Researcher: How does a binder cover exposed leucine, valine and tryptophan side chains while accommodating the aspartates and lysines beside them? That is the problem at this site on a helix-turn-helix domain-containing protein from Clostridia.

The target is: MARKDECREFKSMDDLPLMLTPYDLRDFLGKGQRQTYELINRDDFPKVKDGPHIKIPKWLLIEYINDKVRKGEPL

The starting nanobody is: QVQLQESGGGLVQAGGSLRLSCAASGSTSSIVIMGWYRQAPGKQRELVAHSTNIGYTDYADSVKGRFTISRDNAKNTVYLQMNSLKPEDTAVYYCNAIARISKGDYEPYWGQGTQVTVSS

Modelled complex:
């Protein structure tokens, strides 16, 4: 079933909003809040700070994920 | 530093068209996304459309098929062609640019806004 996971992952990304909140990211990743913020706080994770709010642009998130997959690094 | 200047807003009857322009100046090579947001009175600012530096575009569901974002890279200008306008499109439209500051760190820049009013 390995190739089926690739297709489902692609469909899940198509469902993402254009600008994700941390809540949207948590929901997409299926992780807890602490784990999600650990990801967001990485130096290389793409985030836009707009006052007290953080937004994650969909296409930058996709680029980040693809880079991690290409390098064999964990998300 | 990025500066954004919008133009092209105005009053139009329902069913009409307008074209918004946004010229970017300053550190324009750091821009990765340009887009348009809008804010109606009493509502939160919402994303309308964006265009990435690698040619992808995307739209809010409420404007798909009616609005088109385009870029003129030589002029560092983004346009929003708005067709089949509805009273619900009435808002202040803001140009937005997202620029890379450092690895993983991006910052938004905003124009002053241009009023679009659609009469029924």

Modeller: Every structure and binding change here is a computational prediction rather than an observation. Numbering runs sequentially along each chain, and residues are the nanobody's unless assigned to the target.

Researcher: Tyr56 lies against target Trp59, and Pro108 against target Val48. What do Tyr56→Arg and Pro108→Thr do?

Modeller: The mutant scores below the starting design, our reference. No reliable pose emerges, though making both contacts more polar may contribute.

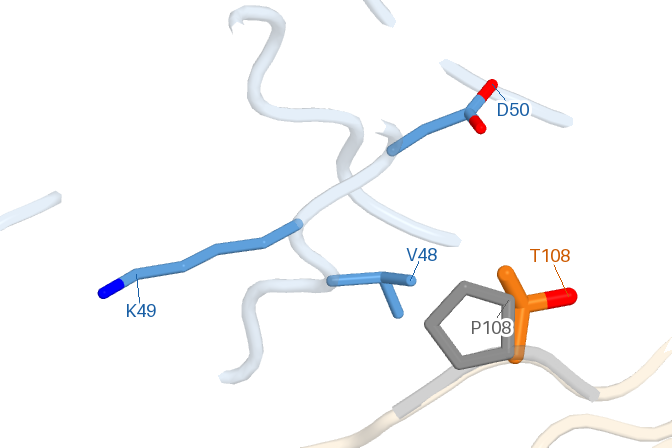
Pro108→Thr near target Val48, Lys49 and Asp50, with the old side chain gray, the new orange and the target blue. Throughout, dashed lines are the polar contacts of just the one model drawn; some don't hold up in repeat predictions, and the text doesn't count them.

Researcher: In CDR3, Lys103 touches target Asp44, Gly104 and Tyr106 hydrogen-bond to target Lys47 through their backbones, and Tyr106 covers target Pro46, Val48 and Leu60. What about Lys103→Arg, Gly104→Ala and Tyr106→Phe?

Modeller: A predicted loss, without a dependable structure. Even alanine might hinder the backbone's close approach at 104.

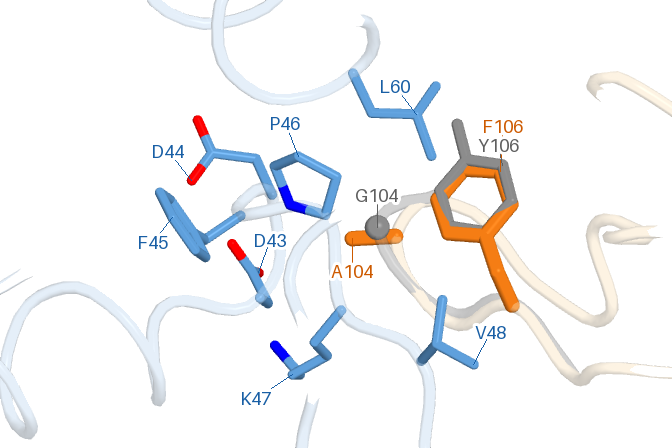
Tyr106→Phe and Gly104→Ala beside target Asp43 through Val48 and Leu60.

Researcher: Suppose Tyr106→Phe comes with Ile33→Phe and Tyr56→Leu. Ile33 contacts target Pro57 and Leu60, and Tyr56 target Trp59.

Modeller: That scores level with the reference. Phe106 adds a backbone bond to target Lys49 and Phe33 moves to target Trp59, while Leu56 has no lasting contact. These changes may cancel.

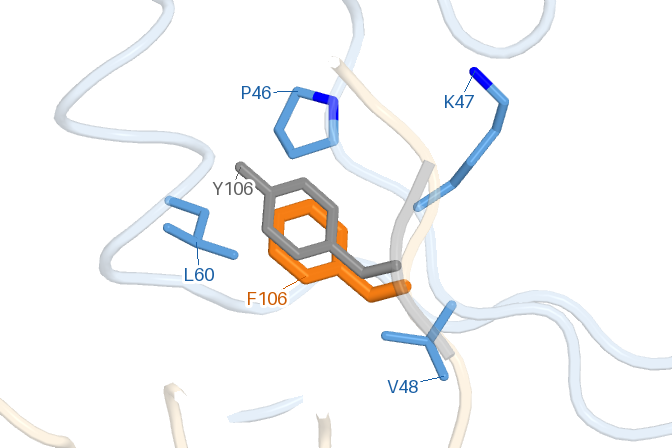
Tyr106→Phe among target Pro46, Lys47, Val48 and Leu60.

Researcher: And Asn53→Glu, Lys103→Leu and Tyr106→Met? Asn53 has no stable partner, Lys103 meets target Asp44, and Tyr106 covers that nonpolar patch.

Modeller: A large predicted gain, making this the reference. Met106 keeps the patch, adds packing with target Lys47 and Pro57, and pairs its backbone with target Lys47 and Lys49. Leu103 stays on target Asp44, and Glu53 grazes target Trp59. Flexible methionine may fit better than a ring, but its share is not isolated.

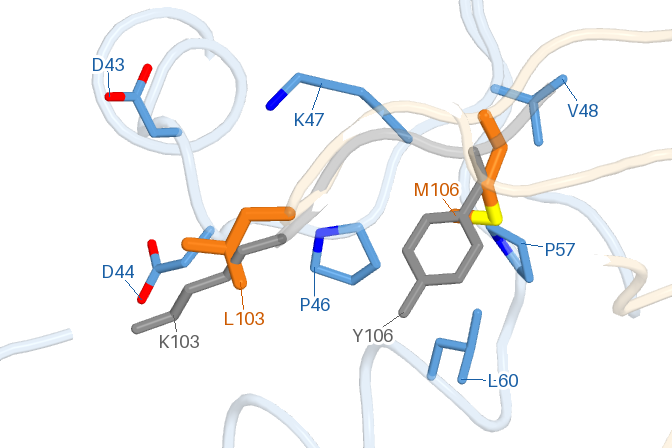
Tyr106→Met and Lys103→Leu with target Asp44, Pro46, Val48, Pro57 and Leu60.

Researcher: Tyr56 now brushes target Leu18, while Leu103 rests on target Asp44. How do Tyr56→Glu and Leu103→Tyr fare?

Modeller: They score far below the reference. Glu56 reaches target Trp59, Tyr103 retains target Asp44, and Asp105 loses packing against target Lys49. These shifts hardly explain the size of the drop.

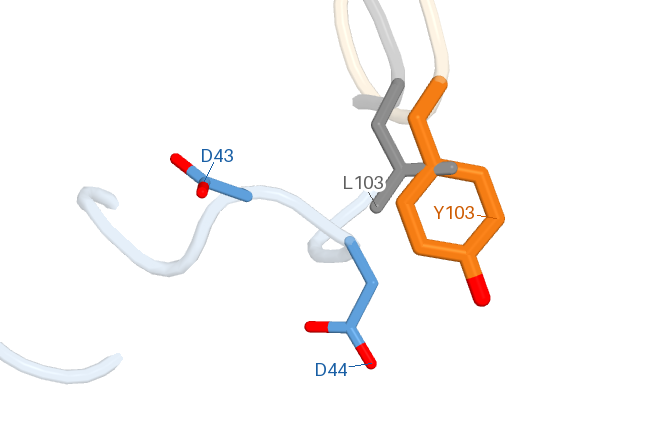
Leu103→Tyr beside target Asp43 and Asp44.

Researcher: Thr52 touches target Trp59, and Gly104 bonds to the backbones of target Asp43 and Lys47. What of Thr52→Lys with Gly104→His?

Modeller: This is expected to be a much weaker binder. Its placement is uncertain, but either larger side chain could crowd the interface.

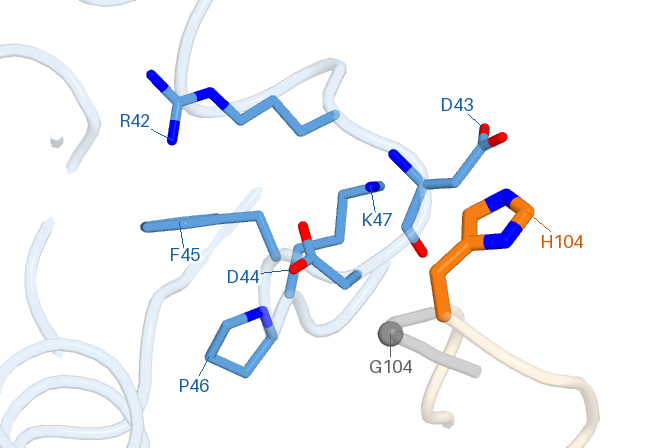
Gly104→His alongside target Arg42 through Lys47.

Researcher: What if that glycine changes by Gly104→Tyr, together with His50→Tyr? His50 only skims target Leu18.

Modeller: The predicted loss is large, with no trustworthy pose. Those backbone bonds may need glycine's small size or unusual flexibility.

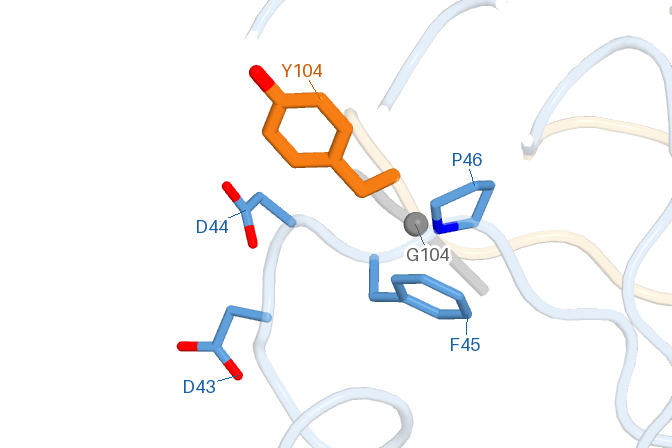
Gly104→Tyr near target Asp43 through Pro46.

Researcher: Consider Asp58→Leu, Asp105→Ala and Glu107→Lys. Asp105 forms salt bridges with target Lys47 and Lys49; Asp58 lightly touches target Leu18, and Glu107 target Val48 and Lys49.

Modeller: The mutant scores far below the reference and cannot be placed confidently. Making CDR3 more positive near lysines may hurt, as may losing Asp58.

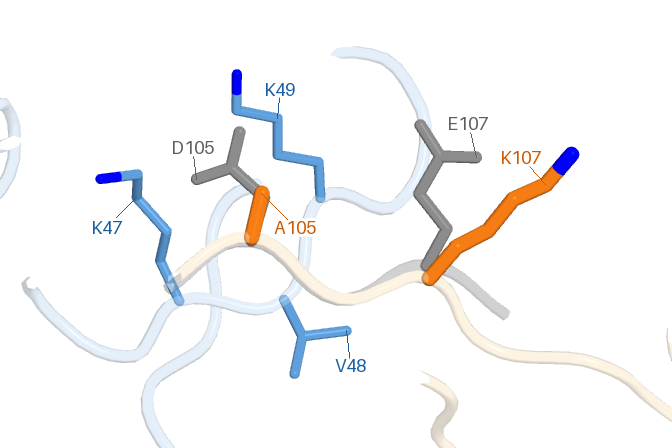
Asp105→Ala and Glu107→Lys beside target Lys47, Val48 and Lys49.

Researcher: Glu53 grazes target Trp59, and Met106 spans the patch around target Val48. What happens with Glu53→Asp and Met106→Tyr?

Modeller: Weaker binding is expected. Asp53 has no steady contact, and Tyr106 lacks the packing with target Lys47 and Pro57 and the backbone bond to target Lys49. Both glutamate's reach and methionine's fit plausibly matter.

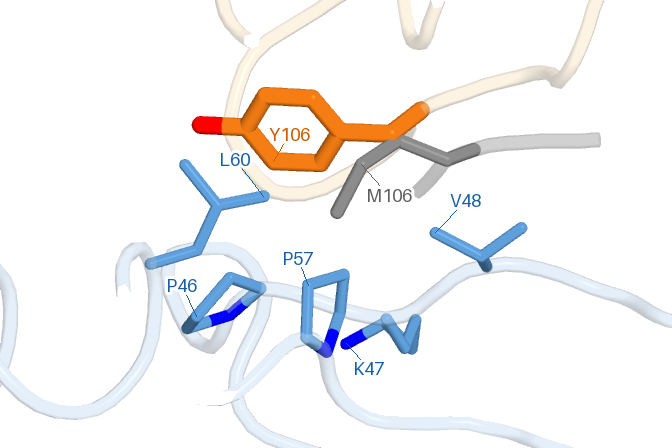
Met106→Tyr among target Pro46, Lys47, Val48, Pro57 and Leu60.

Researcher: And Glu107→Arg with Pro108→Thr? Glu107 skims target Val48 and Lys49, while Pro108 now sits against target Asp50.

Modeller: A large predicted loss, with the pose unresolved. Charge repulsion or a looser loop could be responsible.

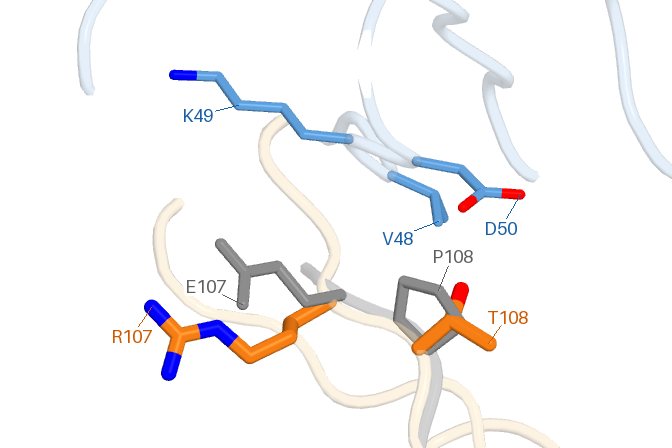
Pro108→Thr and Glu107→Arg overlaid on the reference pose, near target Val48, Lys49 and Asp50.

Researcher: In CDR2, Thr52 meets target Trp59 and Tyr56 scarcely reaches target Leu18. What about Thr52→Asn and Tyr56→Glu?

Modeller: This scores far above the reference and replaces it. Asn52 keeps target Trp59, and Glu56 settles against target Leu18, perhaps through its methylene groups. Glu56 also appears in a losing mutant, so its value may depend on its companions.

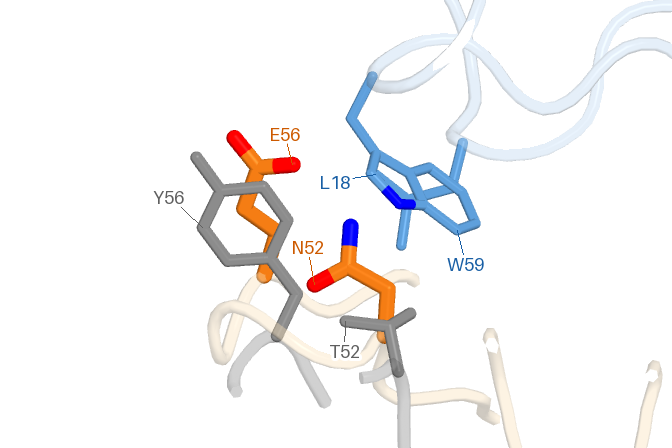
Thr52→Asn and Tyr56→Glu with target Leu18 and Trp59.

Researcher: Asp58 now contacts target Leu18 and hydrogen-bonds to its backbone; Asp105 still bridges both target lysines. How about Asp58→Leu and Asp105→Gly?

Modeller: Much weaker binding is predicted, with no reliable geometry. Leucine's side chain cannot make that hydrogen bond, and glycine may slacken CDR3.

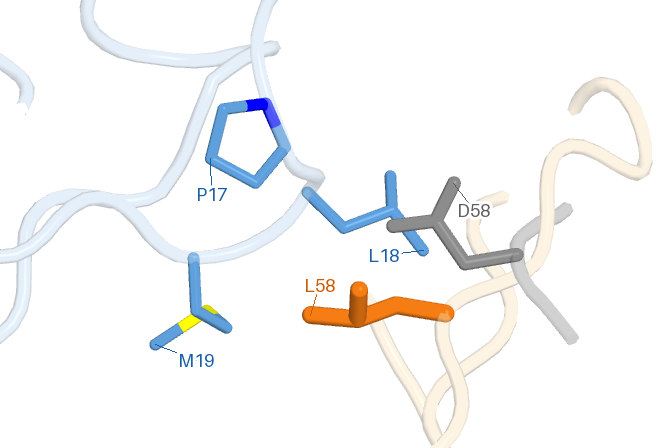
Asp58→Leu beside target Pro17, Leu18 and Met19.

Researcher: Take Ile33→Arg, Glu56→Asp and Asp105→His. Their current target partners are Trp59, Leu18 and the two lysines, respectively.

Modeller: The mutant scores far below the reference. Its pose is unclear, but arginine may bring charge into poorly suited, nonpolar surroundings.

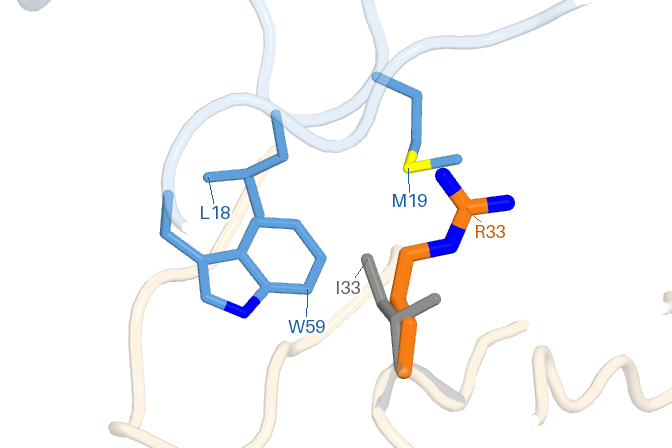
Ile33→Arg overlaid on the reference pose, near target Leu18, Met19 and Trp59.

Researcher: Asn52 lies on target Trp59, and Pro108 on target Asp50. What follows from Asn52→Ser and Pro108→Ile?

Modeller: A large predicted loss, without a convincing complex. Serine may cover less of the tryptophan, and isoleucine lacks proline's backbone constraint.

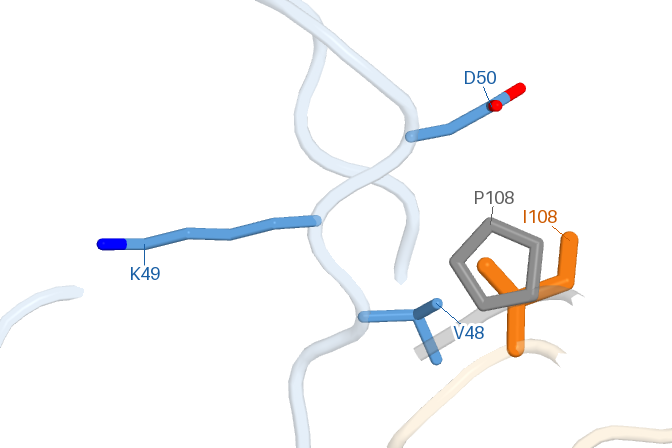
Pro108→Ile near target Val48, Lys49 and Asp50.

Researcher: What about Glu53→Arg, Asp58→Met and Pro108→Gln? Glu53 now hydrogen-bonds to target Trp59 and Asp58 to target Leu18, while Pro108 touches target Asp50.

Modeller: This is expected to be a far weaker binder. Met58 contacts target Leu18, Lys58 and Trp59, and Gln108 target Val48, but Arg53 finds no steady partner. Both hydrogen bonds disappear, as does Asp105's bridge to target Lys49. The added packing apparently cannot compensate.

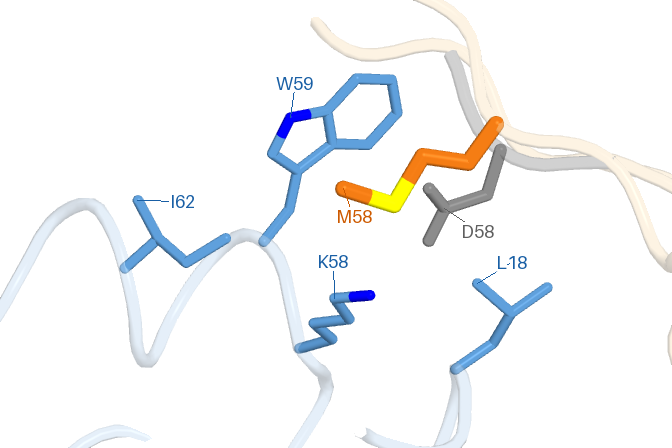
Asp58→Met near target Leu18, Lys58, Trp59 and Ile62, with the reference overlaid on the mutant's pose.

Researcher: And Glu53→Pro with Gly104→His, where the old residues bond to target Trp59 and to target Asp43 and Lys47, respectively?

Modeller: The predicted loss is large. No pose is dependable, though either substitution could disrupt those bonds.

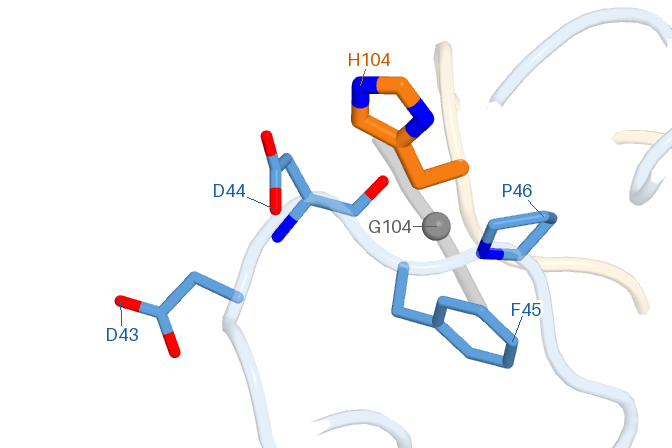
Gly104→His beside target Asp43 through Pro46.

Researcher: Thr57 brushes target Leu18, and Asp105 pairs with target Lys47 and Lys49. What do Thr57→Ile and Asp105→Thr give?

Modeller: A predicted gain, and a new reference. Ile57 still only brushes target Leu18, while Thr105 rests against target Lys49 without either salt bridge. The bridges therefore seem dispensable here, but the contacts do not explain the improvement.

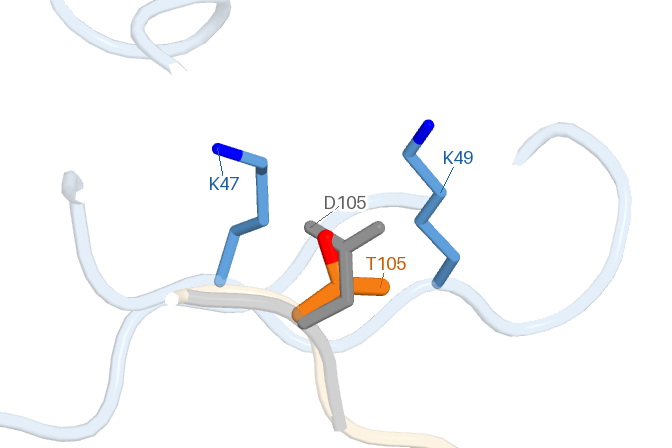
Asp105→Thr with target Lys47 and Lys49.

Researcher: Which design is best overall?

Modeller: That one, which scores far above the start. It carries Thr52→Asn, Asn53→Glu, Tyr56→Glu, Thr57→Ile, Lys103→Leu, Asp105→Thr and Tyr106→Met.

Its sequence is: QVQLQESGGGLVQAGGSLRLSCAASGSTSSIVIMGWYRQAPGKQRELVAHSNEIGEIDYADSVKGRFTISRDNAKNTVYLQMNSLKPEDTAVYYCNAIARISLGTMEPYWGQGTQVTVSS

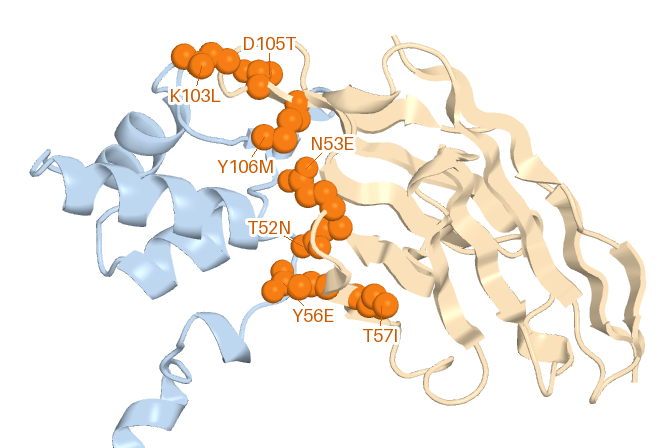
The final complex, with the target pale blue, the binder pale orange and substituted side chains as orange spheres.

Researcher: What does this target want from a binder?

Modeller: The predictions favor a CDR3 that pairs its backbone with target Asp43, Lys47 and Lys49, using tiny Gly104 and flexible, nonpolar Met106, which also covers target Pro46, Val48, Pro57 and Leu60. Ile98, Leu103, Thr105 and rigid Pro108 pack alongside.

They also favor surrounding target Trp59 with nonpolar Val32, Ile33 and Ile54, compact Asn52 and hydrogen-bonding Glu53. At target Leu18, Glu56 supplies packing and Asp58 bonds to the backbone.

Because substitutions come in groups, individual effects remain inferences. Still, the predictions argue against enlarging Gly104, replacing Asp58 or Pro108, restoring tyrosine at 106, or placing positive charge at 33, 52, 53, 56 or 107.